# Side-chain changes in an antibody Fv against a bacterial CoA-binding protein

The starting design was an antibody Fv modelled against a bacterial CoA-binding domain-containing protein, sitting mostly on surface loops.

Target: MAQNPSNEVRRQLLEDAKTIAVVGLSNKPDRTSYMVSQAMQNVGYKIIPVNPVIAGETVLGEKVVASLSEIDQPVDIVDVFRRSEDMMPVAEDALKMQHKPKVFWMQQGIANEDAAKLVADQGIEVVQDMCIKVDHALLRVGK

Starting Fv: VH: QVQLVQSGAEVKKPGSSVKVSCKASGGQDDGDNFHWVRQAPGQGLEWIGRINENSGKTNYNQKFKGRATITADKSTSTAYMELSSLRSEDTAVYYCARIDEFGGYALDYWGQGTLVTVSS VL: QIQLTQSPSSLSASVGDRVTITCSASSSNKYFYWYQQKPGKAPKAWIYYASSLQSGVPSRFSGSGSGTDYTLTISSLQPEDFATYYCQQLKSALFTFGGGTKVEIK

Here is the predicted structure of the unmutated complex.
Amino acid sequence: MAQNPSNEVRRQLLEDAKTIAVVGLSNKPDRTSYMVSQAMQNVGYKIIPVNPVIAGETVLGEKVVASLSEIDQPVDIVDVFRRSEDMMPVAEDALKMQHKPKVFWMQQGIANEDAAKLVADQGIEVVQDMCIKVDHALLRVGK
Amino acid sequence: QVQLVQSGAEVKKPGSSVKVSCKASGGQDDGDNFHWVRQAPGQGLEWIGRINENSGKTNYNQKFKGRATITADKSTSTAYMELSSLRSEDTAVYYCARIDEFGGYALDYWGQGTLVTVSS
Amino acid sequence: QIQLTQSPSSLSASVGDRVTITCSASSSNKYFYWYQQKPGKAPKAWIYYASSLQSGVPSRFSGSGSGTDYTLTISSLQPEDFATYYCQQLKSALFTFGGGTKVEIK
């Protein structure tokens, strides 16, 4: 079983990151994916929304792309708000990105050991079952 | 769970218009994307379009561009689909549908359907 | 706009048979789905991302494929599996359904 990185490793990953691609980012402001991503944007991260249903809309001031593979700039963290059982397609898409991400982050309530192994075998750090906003605050990132 | 309740069956003459409604309930802040799909008797499913009820942004199947108009009223969580210049070929069951936000982007929630009959 | 060619349009099979339904897309991507519909009912999402079964879907169902060619297989047909099956693709906010395959009892 993959274990999450230590507090120190997660803090360093969050301090080093600049750009977060958010898979499953909703266009509805009261949804967890929107509120969490807005909070990360407010602390200085660039957010790239990824959602094939609403591709072409603007969310959090950013144009929504249909898939991770459409992103042609470096991404540090792939942040995922999808069901655990749908995670393998997301992991496979992350491996097809032009620029390999440093972190594959599954939000609170989301874990998939097969997806975690798939991306970890390619040298990508994996975080499971953890809210990125809460973790950023608790680890005092940038403080 | 989201529930989708549609307006009742309608009988229309060729050349007229129909407006079908779909009210979402069961969650206080229901999802903001309504989809419309139709099915003629004995035929397959046909996606008409969608609307983001917050922004008003729409996307349409090219086949229906110019005849279908999808609108929404966020205050009542209700979407509408209006089809103009009706022909007998437009006789179908019209469904509204929504995607589970955390699901796999399939149409997970469906209304009961509204039969629209176009006859002379 | 995406075109989906689903085949066969109908088939007759007996309980216990292996059934295969195919769907070919004019454009590739991975946002590919299958729905089950019984007469008089709205469709149900059945298989997500070409191969991931919806909760409650029996393991005799499987989906496979990538790019432009996809299949749905029922390894041992059961009485409750007689229905119409639709493939569907999502590309850049546009939804497209296949023509459907009606699975009937022989």

Every structure and outcome here came from computation, with nothing measured. Numbering is sequential along each chain; antibody residues are marked heavy or light, and all others belong to the target.

Heavy I99, heavy Y105, light Y31 and light L90 gathered around target P52 and V53. Heavy CDR1 and CDR3 faced the basic K28, R31 and R82, heavy CDR2 met E57, and the light chain reached D86, P89 and D93.

## 1. Heavy F to E at position 102

Predicted affinity rose sharply, making this candidate the current lead. The phenylalanine in CDR3 had packed against target F81 and shared a backbone hydrogen bond with R83, whereas glutamate only grazed R31 and R83. An acid probably suited these basic surroundings, and later models showed it paired with R31.

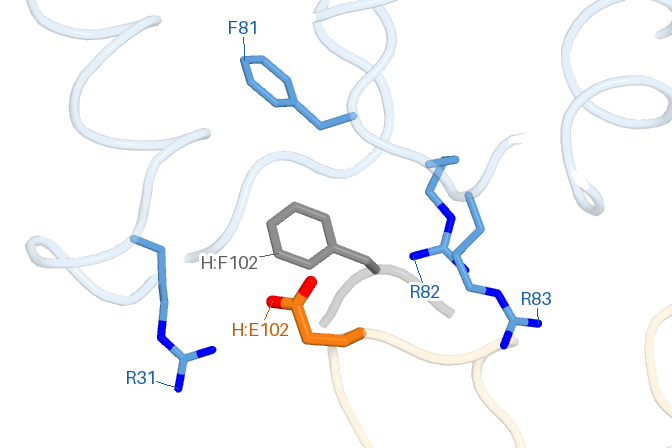
Heavy F to E at position 102, with the old side chain gray, the new one orange, and target R31, F81, R82 and R83 blue. Dashes in these pictures mark polar contacts in a single prediction; the text goes by what most predictions agree on, which may be fewer bonds.

## 2. Heavy D to L at position 30

The calculation favored this change, and it was kept. Aspartate in CDR1 had formed salt bridges with target K28 and R31, while leucine hardly reached R31. That loss does not explain an improvement, but heavy D32 and heavy N52 gained hydrogen bonds to N27, so the loops may have settled better.

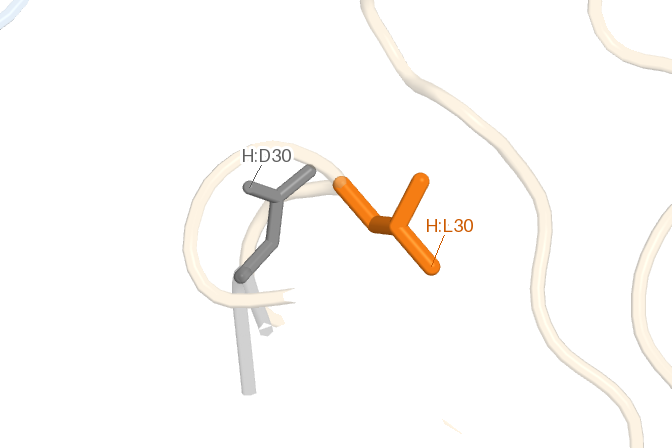
Heavy D to L at position 30, with the old binder laid onto the new pose and no target residue close enough to draw.

## 3. Heavy G to D at position 31 and heavy N to L at position 54

This pair scored below the current lead and was dropped. The aspartate, like the glycine before it, made little contact. Leucine packed against target K28, where asparagine had only brushed N27. Hydrogen bonds to N27 and R31 and a salt bridge to R31 disappeared elsewhere, and neither change could be blamed alone.

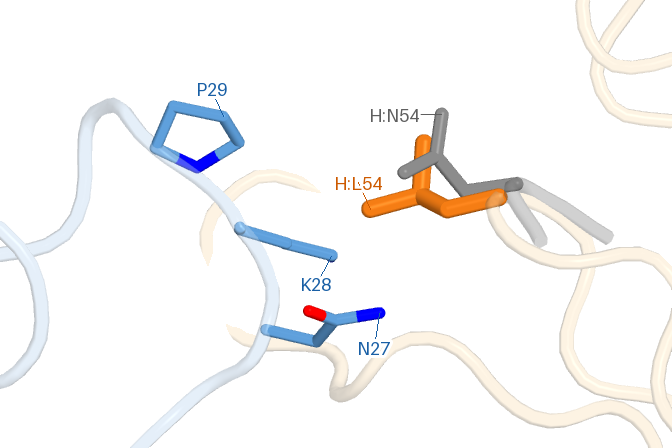
Heavy N to L at position 54, with target N27, K28 and P29.

## 4. Heavy N to T at position 52 and heavy Y to S at position 105

Predicted affinity fell steeply, and neither change was kept. The asparagine had hydrogen-bonded to target N27 and E57, and the tyrosine had covered P52, V53 and R82. This candidate could not be placed reliably, leaving its contacts unknown. Losing the large central ring was a plausible cause, though not isolated here.

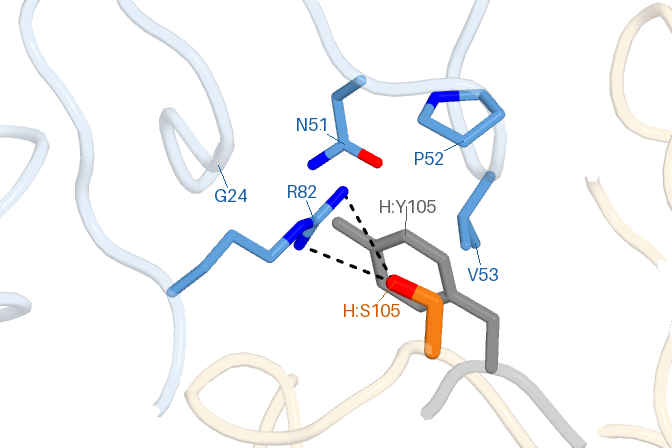
Heavy Y to S at position 105, with target G24, N51, P52, V53 and R82.

## 5. Heavy N to L at position 54 and light K to M at position 30

This candidate came out ahead in the prediction and became the current lead. Heavy L54 packed against target N27, which asparagine had scarcely touched. Light K30 had a salt bridge to D93 and a hydrogen bond to the P89 backbone; methionine gave these up and lay across P89, V90 and D93. A flexible nonpolar chain may have suited that partly hydrophobic helix, although the credit belonged to the pair.

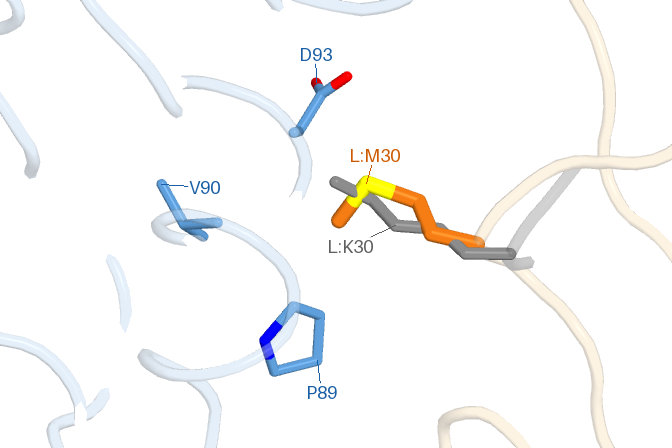
Light K to M at position 30, with target P89, V90 and D93.

## 6. Heavy D to N at position 32 and light M to K at position 30

The calculation strongly disfavored this combination. Heavy N32 still touched target N27 and K28 but, being neutral, lost the salt bridge to K28. The restored light-chain lysine paired with E92, and the packing on P89, V90 and D93 was gone. Either loss could have contributed.

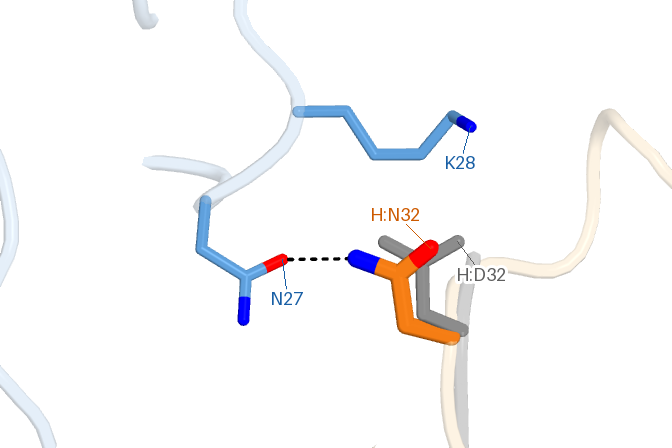
Heavy D to N at position 32, with target N27 and K28.

## 7. Heavy I to Y at position 99

Predicted affinity was essentially unchanged, so isoleucine stayed. Both side chains rested against target V53. This CDR3 position apparently had room for a ring, but extra contacts elsewhere, including a hydrogen bond from heavy Y105 to N51, brought no clear benefit.

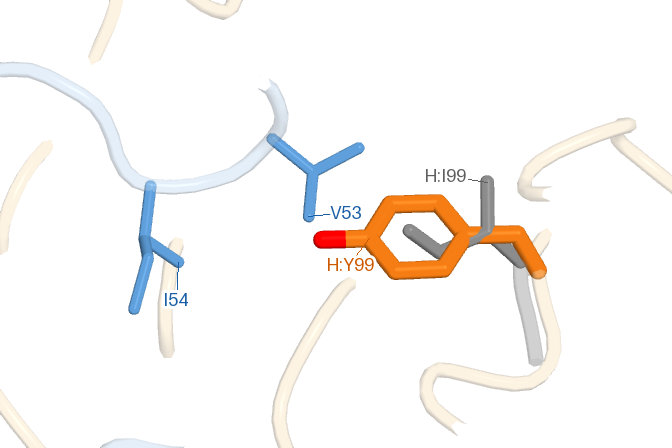
Heavy I to Y at position 99, with target V53 and I54.

## 8. Heavy Y to E at position 105

This candidate scored far below the current lead. Glutamate still touched target P52 and V53, and it replaced tyrosine's packing and hydrogen bond at R82 with a salt bridge. Meanwhile heavy E101 lost its backbone hydrogen bond to R82, and heavy E102 its salt bridge to R31. The new charge pair probably could not compensate for removing a broad ring from beside nonpolar residues.

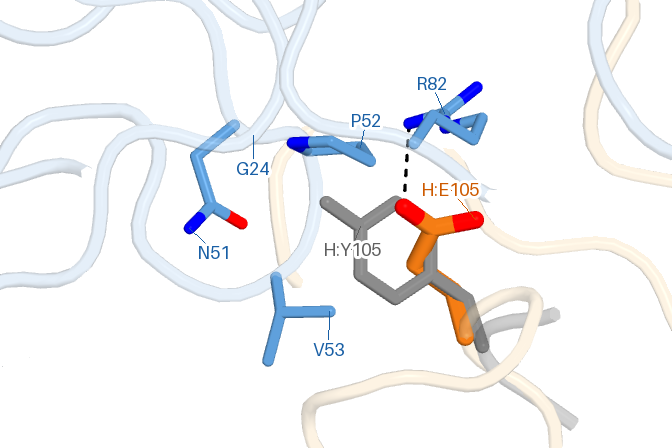
Heavy Y to E at position 105, with target G24, N51, P52, V53 and R82.

## 9. Heavy N to M at position 33 and light L to W at position 90

A large decrease in predicted affinity followed. Methionine packed against target V53 as asparagine had, and tryptophan extended leucine's P52 contact to V53. Farther out, heavy R50 lost its salt bridge to E57, and heavy CDR1 lost contacts with K28 and R31. Added bulk at the centre may have displaced the edges, through either change or both.

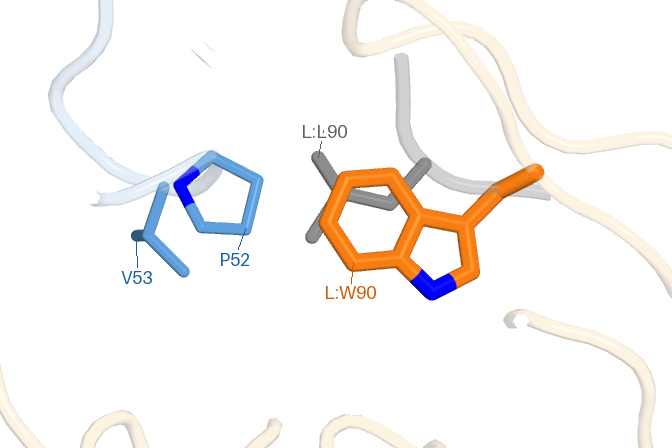
Light L to W at position 90, with target P52 and V53.

## 10. Heavy G to D at position 31 and light M to E at position 30

The pair came out far behind in the prediction. Heavy D31 gained a backbone hydrogen bond to target K28, but light E30 abandoned methionine's helix packing and sat near the similarly charged E70. Heavy E101 and heavy E102 also lost their salt bridges to R31. Repulsion and lost packing were likely contributors, though the aspartate could have shared the blame.

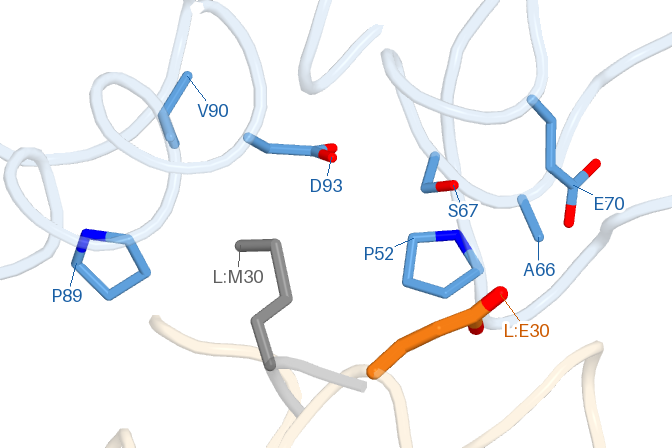
Light M to E at position 30, with target residues including E70, P89, V90 and D93.

## 11. Heavy Q to E at position 28

This change scored about level with the current lead and was not kept. Both residues only skimmed target K28 and R31 from the edge of CDR1, presumably too loosely for the added charge to matter.

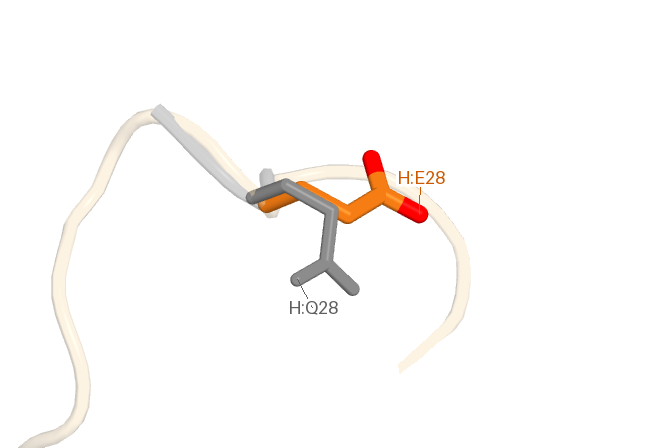
Heavy Q to E at position 28, with no target residue near enough to show.

## 12. Heavy Y to Q at position 105

Predicted affinity decreased sharply. Glutamine hydrogen-bonded to target N51 and R82 and packed against V53 and R82, but lacked tyrosine's contact with P52. Since a neutral replacement also fared badly, charge alone seemed unlikely to explain candidate 8. Both results pointed to the aromatic ring.

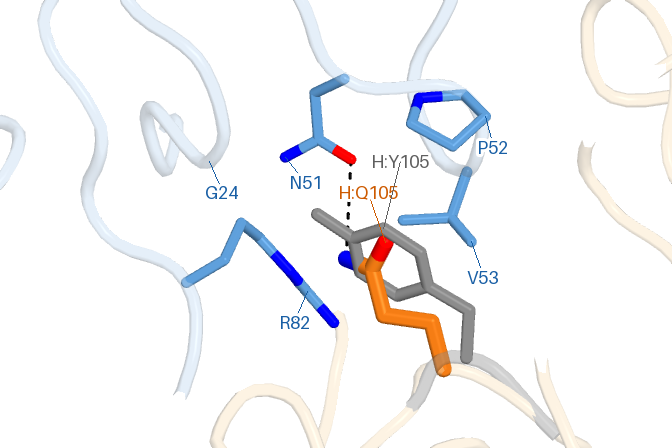
Heavy Y to Q at position 105, with target G24, N51, P52, V53 and R82.

## 13. Light A to I at position 93

This change was heavily disfavored by the calculation. Alanine in light CDR3 had shared a backbone-to-backbone hydrogen bond with target P52. Isoleucine packed against V53 instead, and heavy-chain contacts around N27, K28 and R31 were rearranged. The branched side chain probably prevented the close backbone approach that alanine allowed.

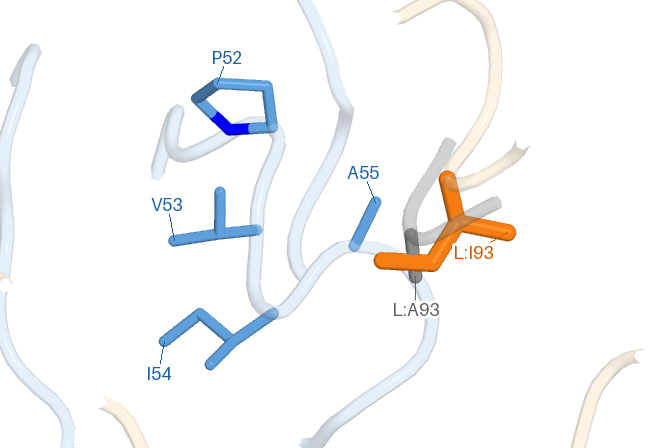
Light A to I at position 93, with target P52, V53, I54 and A55.

## 14. Heavy D to N at position 32

Predicted affinity held about steady, and aspartate stayed. Asparagine remained against target K28 without the salt bridge or the hydrogen bond to N27. Because this change was tolerated alone, the large fall in candidate 6 probably came mainly from replacing light M30 with lysine.

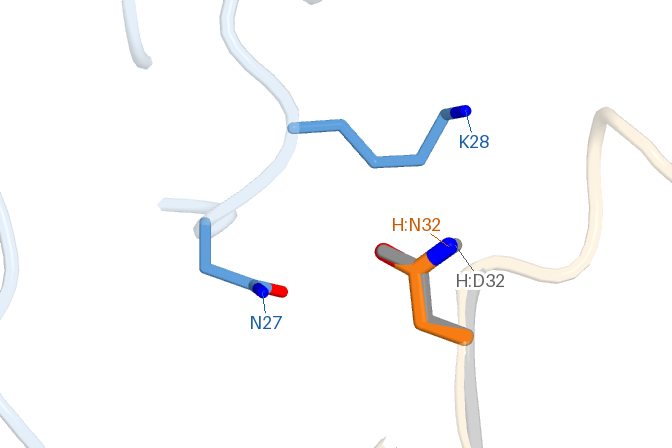
Heavy D to N at position 32, beside target N27 and K28.

## 15. Light L to T at position 90

This candidate came out behind in the prediction. Leucine had packed against target P52, which the shorter, more polar threonine hardly reached. A new contact between light F95 and V53 apparently did not make up for the lost nonpolar cover.

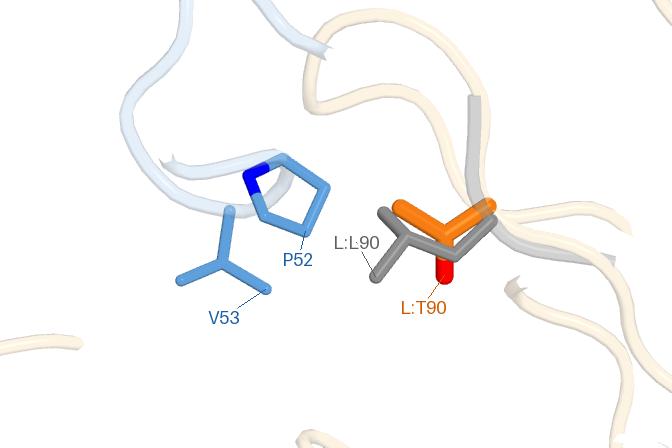
Light L to T at position 90, with target P52 and V53.

## 16. Heavy E to D at position 101 and light Y to R at position 49

Predicted affinity fell with this pair. The shorter acid kept its bonds to target S26 and R31 but lost the backbone hydrogen bond to R82. Arginine retained tyrosine's packing on D86 and P89 and added a salt bridge to D86, yet also lost a hydrogen bond to R82, as did heavy Y105. A looser hold on R82 may have been the cost, though neither change was tested alone.

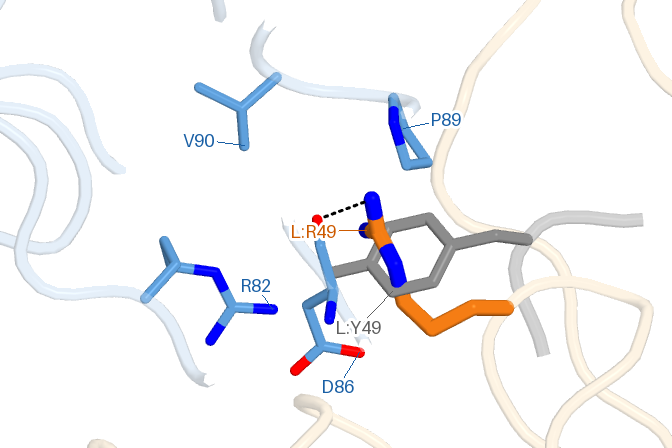
Light Y to R at position 49, with target R82, D86, P89 and V90.

## 17. Heavy E to L at position 102

The calculation showed no clear preference, so glutamate stayed. Leucine replaced the salt bridge to target R31 with packing against the same residue. The gain in candidate 1 may therefore have owed more to removing phenylalanine than to adding a charge.

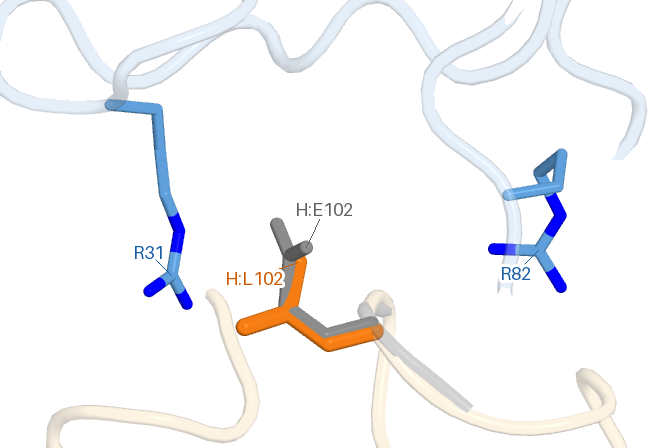
Heavy E to L at position 102, with target R31 and R82.

## The resulting design and what the predictions favor

Candidate 5 was the best overall, with predicted affinity far above the start. It carried heavy F to E at position 102, heavy D to L at position 30, heavy N to L at position 54 and light K to M at position 30, and its interface was modelled with confidence.

Final Fv: VH: QVQLVQSGAEVKKPGSSVKVSCKASGGQDLGDNFHWVRQAPGQGLEWIGRINELSGKTNYNQKFKGRATITADKSTSTAYMELSSLRSEDTAVYYCARIDEEGGYALDYWGQGTLVTVSS VL: QIQLTQSPSSLSASVGDRVTITCSASSSNMYFYWYQQKPGKAPKAWIYYASSLQSGVPSRFSGSGSGTDYTLTISSLQPEDFATYYCQQLKSALFTFGGGTKVEIK

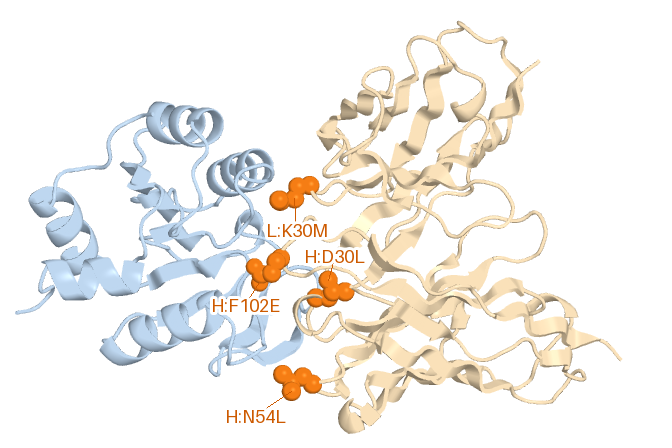
The final complex, with the target pale blue, the binder pale orange and the side chains that differ from the start as orange spheres.

The predictions favor a close fit around target P52 and V53: tyrosine at heavy 105, a medium-sized nonpolar leucine at light 90 and a small alanine at light 93. They disfavor nonaromatic polar replacements for that tyrosine, threonine in place of the leucine and a bulky branch in place of the alanine.

Against the target helix at P89, V90 and D93, they favor methionine at light 30 over lysine or glutamate, although that evidence came from paired changes. Near R31, they prefer glutamate or leucine to phenylalanine at heavy 102, and leucine to aspartate at heavy 30. They also support keeping heavy E101 and light Y49 together around R82, while heavy 28, 32 and 99 tolerated the single changes tried. Salt bridges alone were a poor guide to predicted affinity, and trading central packing for one was disfavored.